User: The target is 8-oxo-dGTP diphosphatase from Planctomycetia: MSEIKKIAIAVVEDNGRFLVGPRCSDDPLNGLNEFPGGKVEPGETVVAAAIRECNEEAGIEVRAVGFYPMTIHHYDHVSVELNFIACVPAGESELQNEFRWIERELLAEYAFPEGNAEILATLANQTTPKPLF

The starting binder is a nanobody, numbered sequentially along its chain: QVQLQESGGGLVQAGGSLRLSCAASRSLKNLLAMNWYRQPPGMQRELVATITDSGTTNYADSVKGRFTISRDRARNTVYLQMNSLKPEDTGVYYCNALLLRANRADPYHYWGQGTQVTVSS

A model of the two together, with the target as the first chain:
């Protein structure tokens, strides 16, 4: 039986710019960029996790407004489910951990993990996220 | 940087037992799974056993019922108990940690140096 690990990723947009930061992992030599995000905790929704991770990592309060397409990546006996939550700023906050705003048109010029290829294509095509309901 | 160190390999007669240990240099945040792989002489490396972060275990058919993977979280160590060993189990055994890089999709494997297991007839 394959175990599924759920990840919530906040795609925060403000005036055509997206919130992006450098990787805070053991692998700083790659110079990759990331959206805020992390593991969905037991009893937590993907929406709640995305909001929580934004505050913890980037120091910003956000409101979820929709969903971009989800992706799944398979690794032997474990699968990783990436949930991309469309968010907007919900208040005044001071960005931290080197997060900054990147214009939509410039996202392709930055290196991101390969697992983000689909979300980057989605954003480049200006696809409207599915509403929360 | 995470380092994995295997121990417990050696020479054993068929029907015997060995217990392999793999110590991680520190606690493994964002762990997806710990694995044991083996590379038999002249063959490709193959997955032998997996223990996921939640504790679920999986085994290759060739070792089911004879091998047991377990994890001691307090000691940052994973074990492979190998019973009823056969000459076909001979090879270099590698500890492997599959980590999710910092809340991202690009998991990667950390590998140990390997420990030799030789099962004589």
């Amino acid at each position: 039986m394959s175990e599924i690990k759920k990840i919530a990723i906040a795609v925060v947009e403000d005036n055509g710019r997206f919130l992006v930061g450098p990787r805070c992992s053991d692998d700083p030599l790659n110079g990759l960029n990331e959206f805020p995000g992390g593991k969905v905790e037991p009893g937590e929704t993907v929406v709640a996790a995305a909001i929580r991770e934004c505050n913890e990592e980037a120091g910003i309060e956000v409101r979820a407004v929709g969903f971009y397409p989800m992706t799944i990546h398979h690794y032997d006996h474990v699968s990783v489910e990436l949930n991309f939550i469309a968010c907007v700023p919900a208040g005044e906050s001071e960005l931290q951990n080197e997060f900054r705003w990147i214009e939509r048109e410039l996202l392709a010029e930055y290196a991101f993990p390969e697992g983000n290829a689909e979300i980057l294509a989605t954003l480049a095509n200006q696809t409207t996220p599915k509403p929360l309901f | 940087q995470v380092q994995l160190q295997e121990s417990g390999g050696g020479l054993v007669q068929a029907g015997g037992s060995l217990r392999l240990s793999c110590a991680a240099s520190r606690s493994l945040k964002n762990l997806l799974a710990m694995n044991w792989y083996r590379q038999p002489p002249g063959m490709q490396r193959e997955l032998v056993a997996t223990i996921t972060d939640s504790g679920t275990t999986n085994y290759a058919d060739s070792v089911k019922g004879r091998f047991t993977i377990s994890r001691d979280r307090a000691r940052n160590t994973v074990y492979l108990q190998m019973n009823s060993l056969k000459p076909e189990d001979t090879g270099v055994y590698y500890c492997n940690a599959l980590l999710l890089r910092a809340n991202r999709a690009d998991p990667y494997h950390y590998w140990g140096q390997g420990t030799q297991v030789t099962v004589s007839s």

Every statement about binding here rests on computed structures and outcomes, not on measurements.

The first trial puts aspartate in place of the binder's Asn58 and serine in place of Ala105. What happens?

Model: The pair underperforms the starting design in silico. Asn58, in CDR2, lies against the target's His77, while Ala105, in CDR3, touches its Leu82 and Gly115 and makes a backbone hydrogen bond to its Tyr75. The variant has no reliable modelled pose, so neither substitution can be singled out.

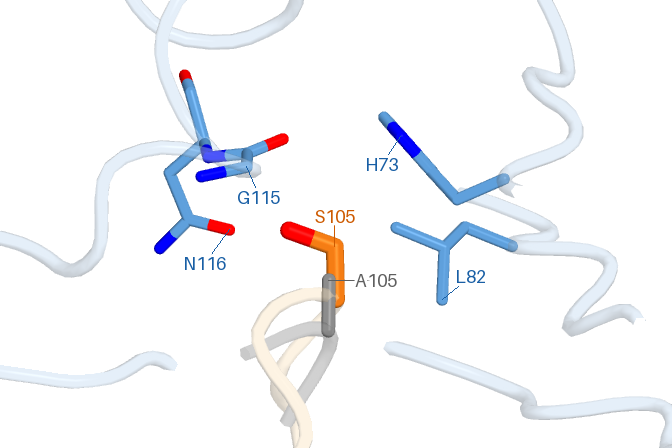
Serine replaces Ala105 near the target's Leu82 and Gly115, with the old side chain gray, the new one orange and target residues blue. Dashes in these pictures mark polar contacts in a single prediction; the text follows the consensus of the predictions, so the two can differ.

User: What about tyrosine in place of Leu32?

Model: Predicted affinity falls. This CDR1 leucine nestles against the target's Lys5, Val78 and Val80. With tyrosine the binder cannot be placed confidently, perhaps because a flat, polar-tipped ring fits that largely nonpolar patch poorly.

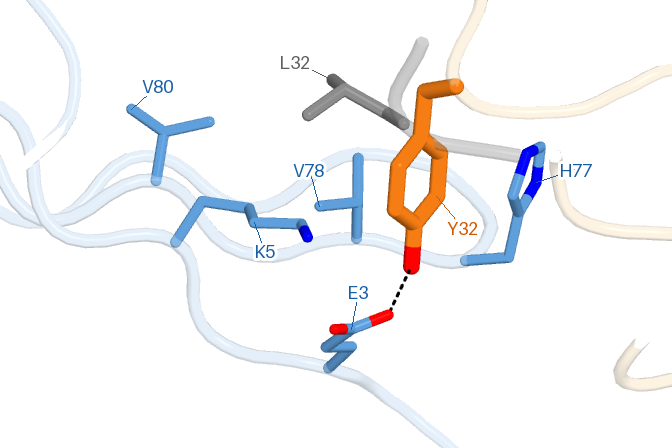
Tyrosine replaces Leu32 near the target's Lys5, Val78 and Val80.

User: And phenylalanine in place of Leu98?

Model: It is predicted to improve binding, and becomes the incumbent. Leu98, in CDR3, only grazes the target's Tyr75, whereas phenylalanine rests on both Tyr75 and Val78, plausibly filling spare room. The binder's Asn103 and Arg104 also gain hydrogen bonds to the target, though its Arg26 loses a salt bridge to the target's Asp26.

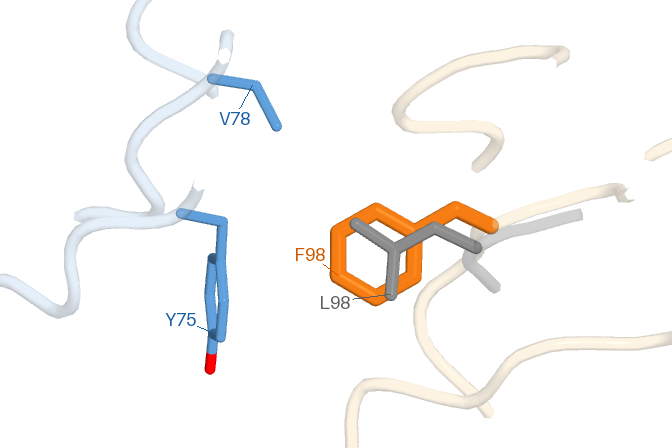
Phenylalanine replaces Leu98 beside the target's Tyr75 and Val78.

User: How does serine in place of Phe98 fare, with leucine in place of Ala105?

Model: The variant scores far below the incumbent. No dependable pose emerges to show what replaces Phe98's packing or Ala105's contact with the target's Gly115. Losing the ring, crowding position 105, or both could be responsible.

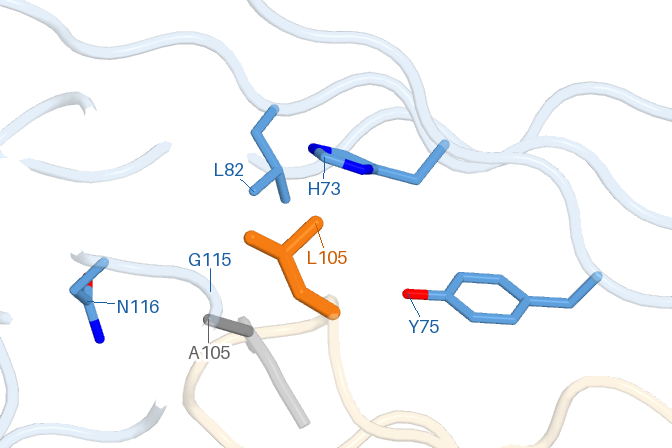
Leucine replaces Ala105 near the target's Tyr75, Leu82 and Gly115.

User: What about leucine in place of Arg101 and glycine in place of Arg104?

Model: Predicted affinity rises, and both CDR3 substitutions carry forward. Leu101 keeps the arginine's packing on the target's Asp27 and Leu29 and adds a backbone hydrogen bond to its Arg23. Gly104 gives up salt bridges to the target's Glu34 and Glu57 and merely brushes its Leu82, Gly115 and Asn116.

Meanwhile the binder's Ala102 reaches the target's Pro113, and Arg26 regains its salt bridge. A better-seated loop may outweigh the lost charge pairs, but the credit cannot be divided.

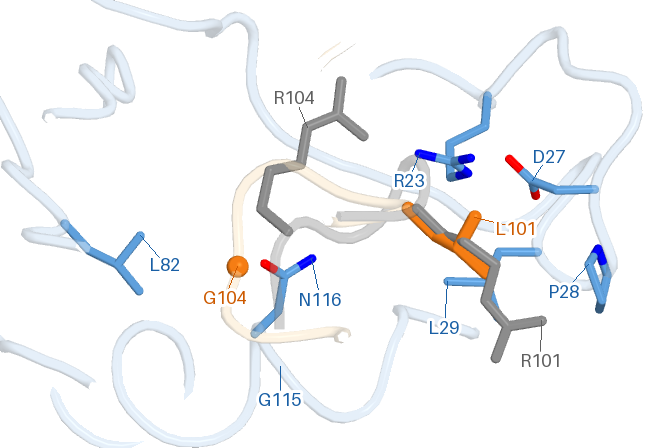
Leucine replaces Arg101 and glycine replaces Arg104, with the old binder overlaid on the new pose near the target's Arg23, Asp27, Leu29 and Leu82.

User: And tyrosine in place of Phe98?

Model: That is predicted to impair binding, so phenylalanine stays. Both rings lie against the target's Tyr75, leaving the difference unexplained by contacts. Possibly the hydroxyl is partly buried without a partner.

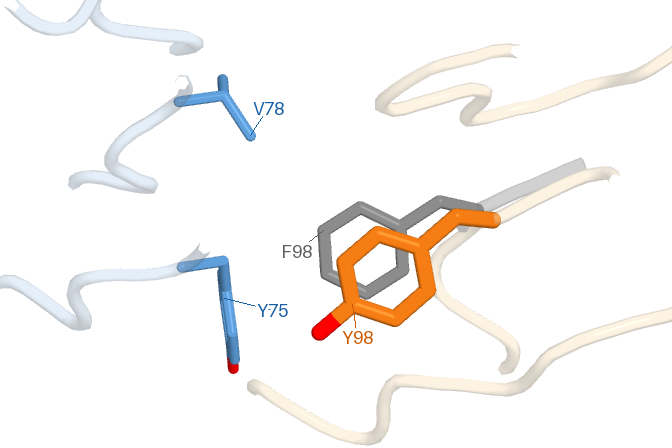
Tyrosine replaces Phe98 beside the target's Tyr75 and Val78.

User: What does glycine in place of Ala105 do?

Model: It outperforms the incumbent in silico and is kept. Alanine by now touches the target's His73, while glycine only skims its Tyr75 and Leu82. Extra packing does not explain the gain; glycine may let the loop bend more comfortably.

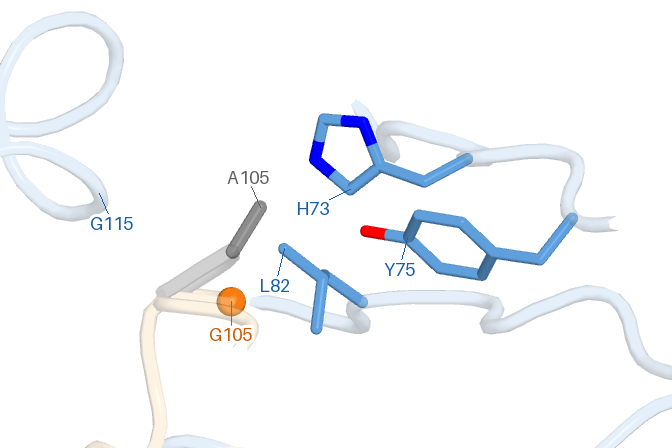
Glycine replaces Ala105 near the target's His73, Tyr75 and Leu82.

User: How about isoleucine in place of Leu101 and proline in place of Asn103?

Model: Together they score below the incumbent, which stands. Ile101 keeps the backbone bond to the target's Arg23 and the contact with Leu29, but leans on Arg23 instead of Asp27. Asn103 hydrogen-bonds to the target's Glu34 and the backbone of its Phe35 and Gly37; proline, which has no hydrogen to donate, just touches Gly37. The binder's Asp106 also approaches the target's like-charged Glu114. The lost bonds are a plausible cause, though not an isolated one.

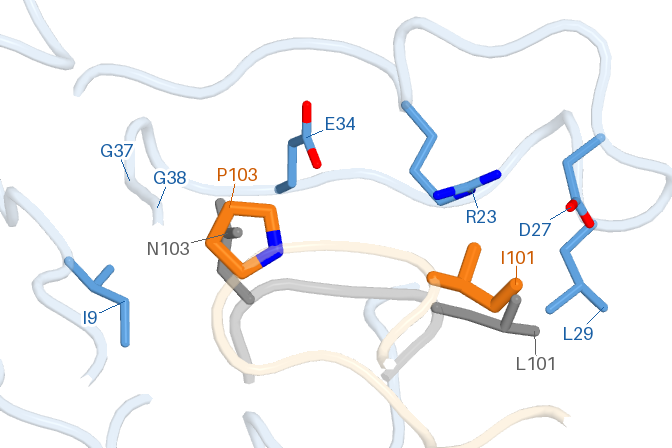
Isoleucine replaces Leu101 and proline replaces Asn103 near the target's Arg23, Leu29, Glu34 and Gly37.

User: And asparagine in place of Ser54?

Model: Predicted affinity is about level, so serine remains. This CDR2 residue already hydrogen-bonds to the target's Glu3. Asparagine adds a backbone bond and packing on the same glutamate, to no evident benefit.

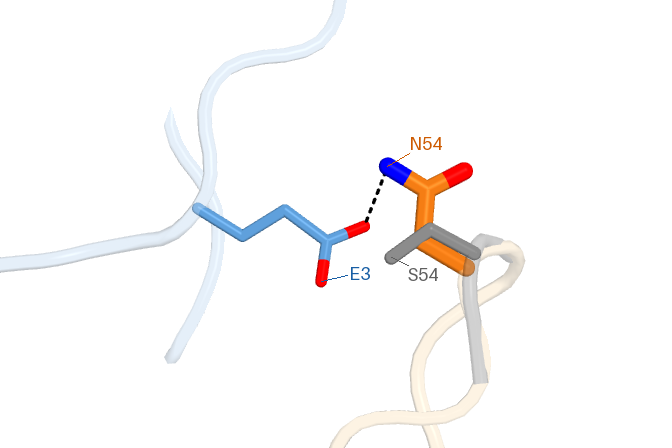
Asparagine replaces Ser54 beside the target's Glu3.

User: What comes of tyrosine in place of Asn58 and valine in place of Pro107?

Model: The pair scores above the incumbent and succeeds it. Each keeps its partner on the target: His77 for position 58, Tyr75 for position 107 in CDR3. The binder's Phe98 regains contact with the target's Val78, while its Leu31 and Thr56 lose hydrogen bonds. A ring may cover His77 better, or valine may relax the loop; this trial cannot tell which.

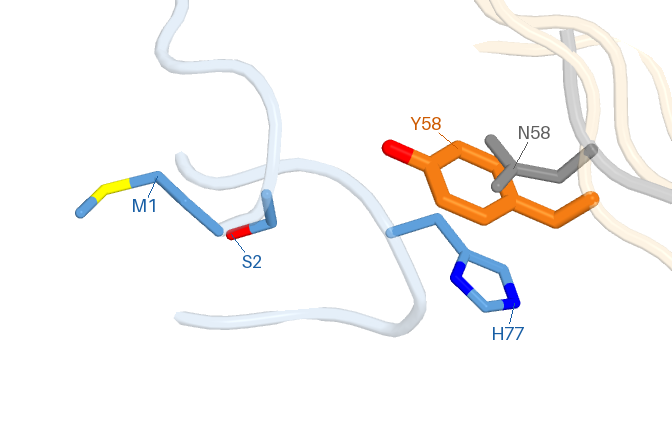
Tyrosine replaces Asn58 near the target's Met1, Ser2 and His77.

User: What about phenylalanine in place of Tyr58?

Model: It ties with the incumbent in silico, and tyrosine is retained. Either ring sits on the target's His77, suggesting the hydroxyl contributes little.

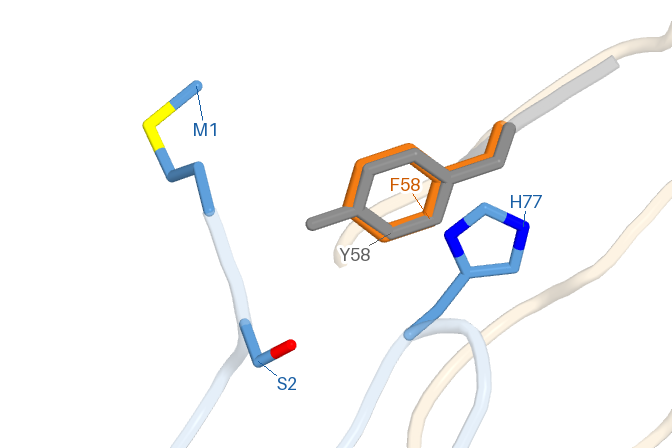
Phenylalanine replaces Tyr58 near the target's Met1, Ser2 and His77.

User: And serine in place of Lys29, with glycine in place of Ser54?

Model: The pair is predicted to leave binding much the same, and is not adopted. Lys29, in CDR1, has no lasting contact, whereas serine makes a backbone hydrogen bond to the target's Lys39. Gly54 still reaches the target's Glu3, now through its backbone. Small losses at the binder's Thr52 and Asn103 may offset any gain.

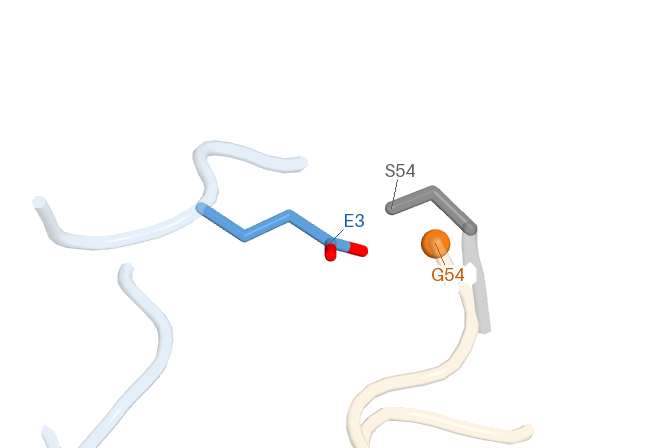
Glycine replaces Ser54 beside the target's Glu3.

User: How does arginine in place of Tyr108 do?

Model: It scores about even with the incumbent, so tyrosine stays. Both side chains rest on the target's Pro28, so this CDR3 contact apparently needs no ring.

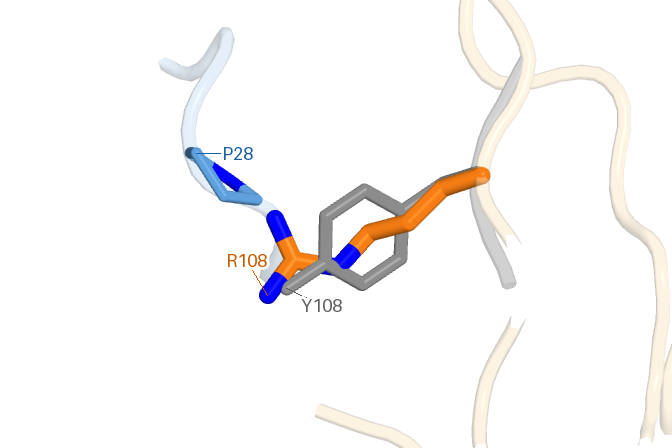
Arginine replaces Tyr108 beside the target's Pro28.

User: What about histidine in place of Leu32 and aspartate in place of Val107?

Model: Predicted affinity falls steeply, and both are dropped. His32 keeps the target's Lys5 and Val78 but loses Val80. Asp107 still touches the target's Tyr75 and gains a hydrogen bond to it, while the binder's Thr52 lets go of the target's Glu3. Both substitutions bring polar groups into nonpolar contacts, where shedding water could cost more than a new bond repays.

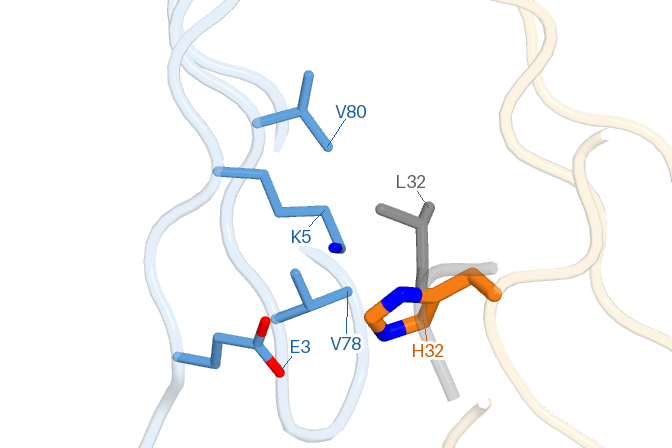
Histidine replaces Leu32 near the target's Lys5, Val78 and Val80.

User: And phenylalanine in place of Asn103, with glutamine in place of Tyr108?

Model: Predicted affinity hardly moves, and the incumbent holds. Phe103 gives up the bonds to the backbone of the target's Phe35 and Gly37, but keeps its own backbone bond to Glu34 and extends its packing to Ile7, Ile9 and Gly38. Gln108 drifts off the target's Pro28. Packing may substitute for hydrogen bonds at 103, although the two substitutions could also be cancelling out.

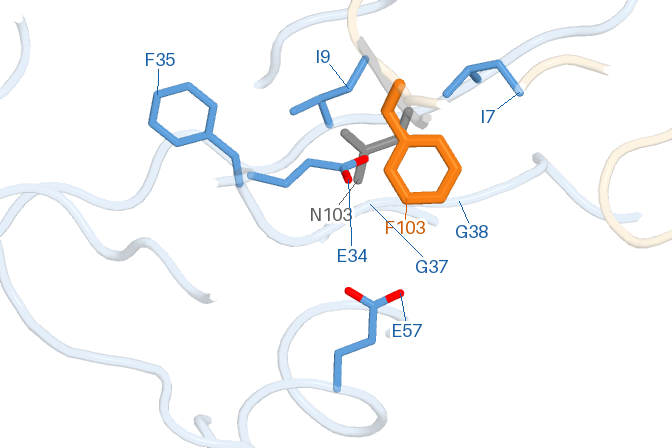
Phenylalanine replaces Asn103 among the target's Ile7, Ile9, Glu34, Gly37 and Gly38.

User: Which design comes out best overall?

Model: The one carrying Tyr58, Phe98, Leu101, Gly104, Gly105 and Val107, which scores far above the start and has a confidently predicted interface: QVQLQESGGGLVQAGGSLRLSCAASRSLKNLLAMNWYRQPPGMQRELVATITDSGTTYYADSVKGRFTISRDRARNTVYLQMNSLKPEDTGVYYCNAFLLLANGGDVYHYWGQGTQVTVSS

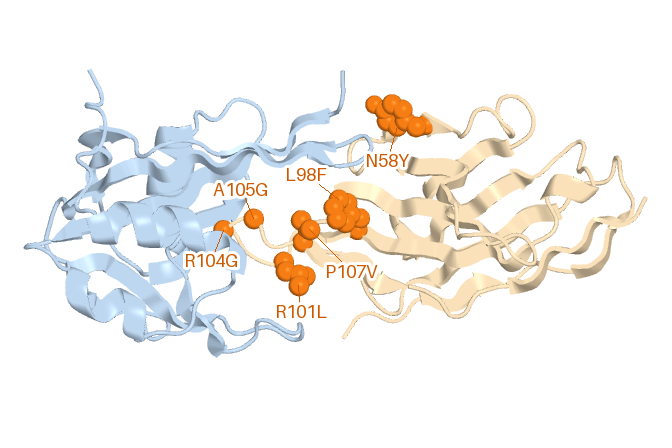
The final complex shows the target in pale blue and the binder in pale orange, with side chains that differ from the start as orange spheres.

User: What does this target want from a binder?

Model: The predictions favor nonpolar cover for the target's Ile7, Tyr75, Val78 and Val80, supplied by the binder's Leu32, Phe98, Leu100 and Val107. They also favor glycine at 105 and, as parts of paired substitutions, glycine at 104, leucine at 101 against the target's Asp27 and Leu29, and an aromatic ring at 58 against its His77. Position 103 seems to accept asparagine or phenylalanine, both of which keep the backbone bond to the target's Glu34.

Polar contacts complete the modelled interface. The binder's Arg26 and Asp53 pair with the target's Asp26 and Lys5, Thr52 and Ser54 bond to its Glu3, and Asp106 bonds to the backbone of its Glu114 and Gly115. Of these, only 54 is varied, and it appears tolerant, as does 108.

The predictions disfavor tyrosine at 32 or 98. Less certainly, since each comes paired with another substitution, they advise against histidine at 32, aspartate at 58 or 107, serine at 98, isoleucine at 101, proline at 103, and serine or leucine at 105.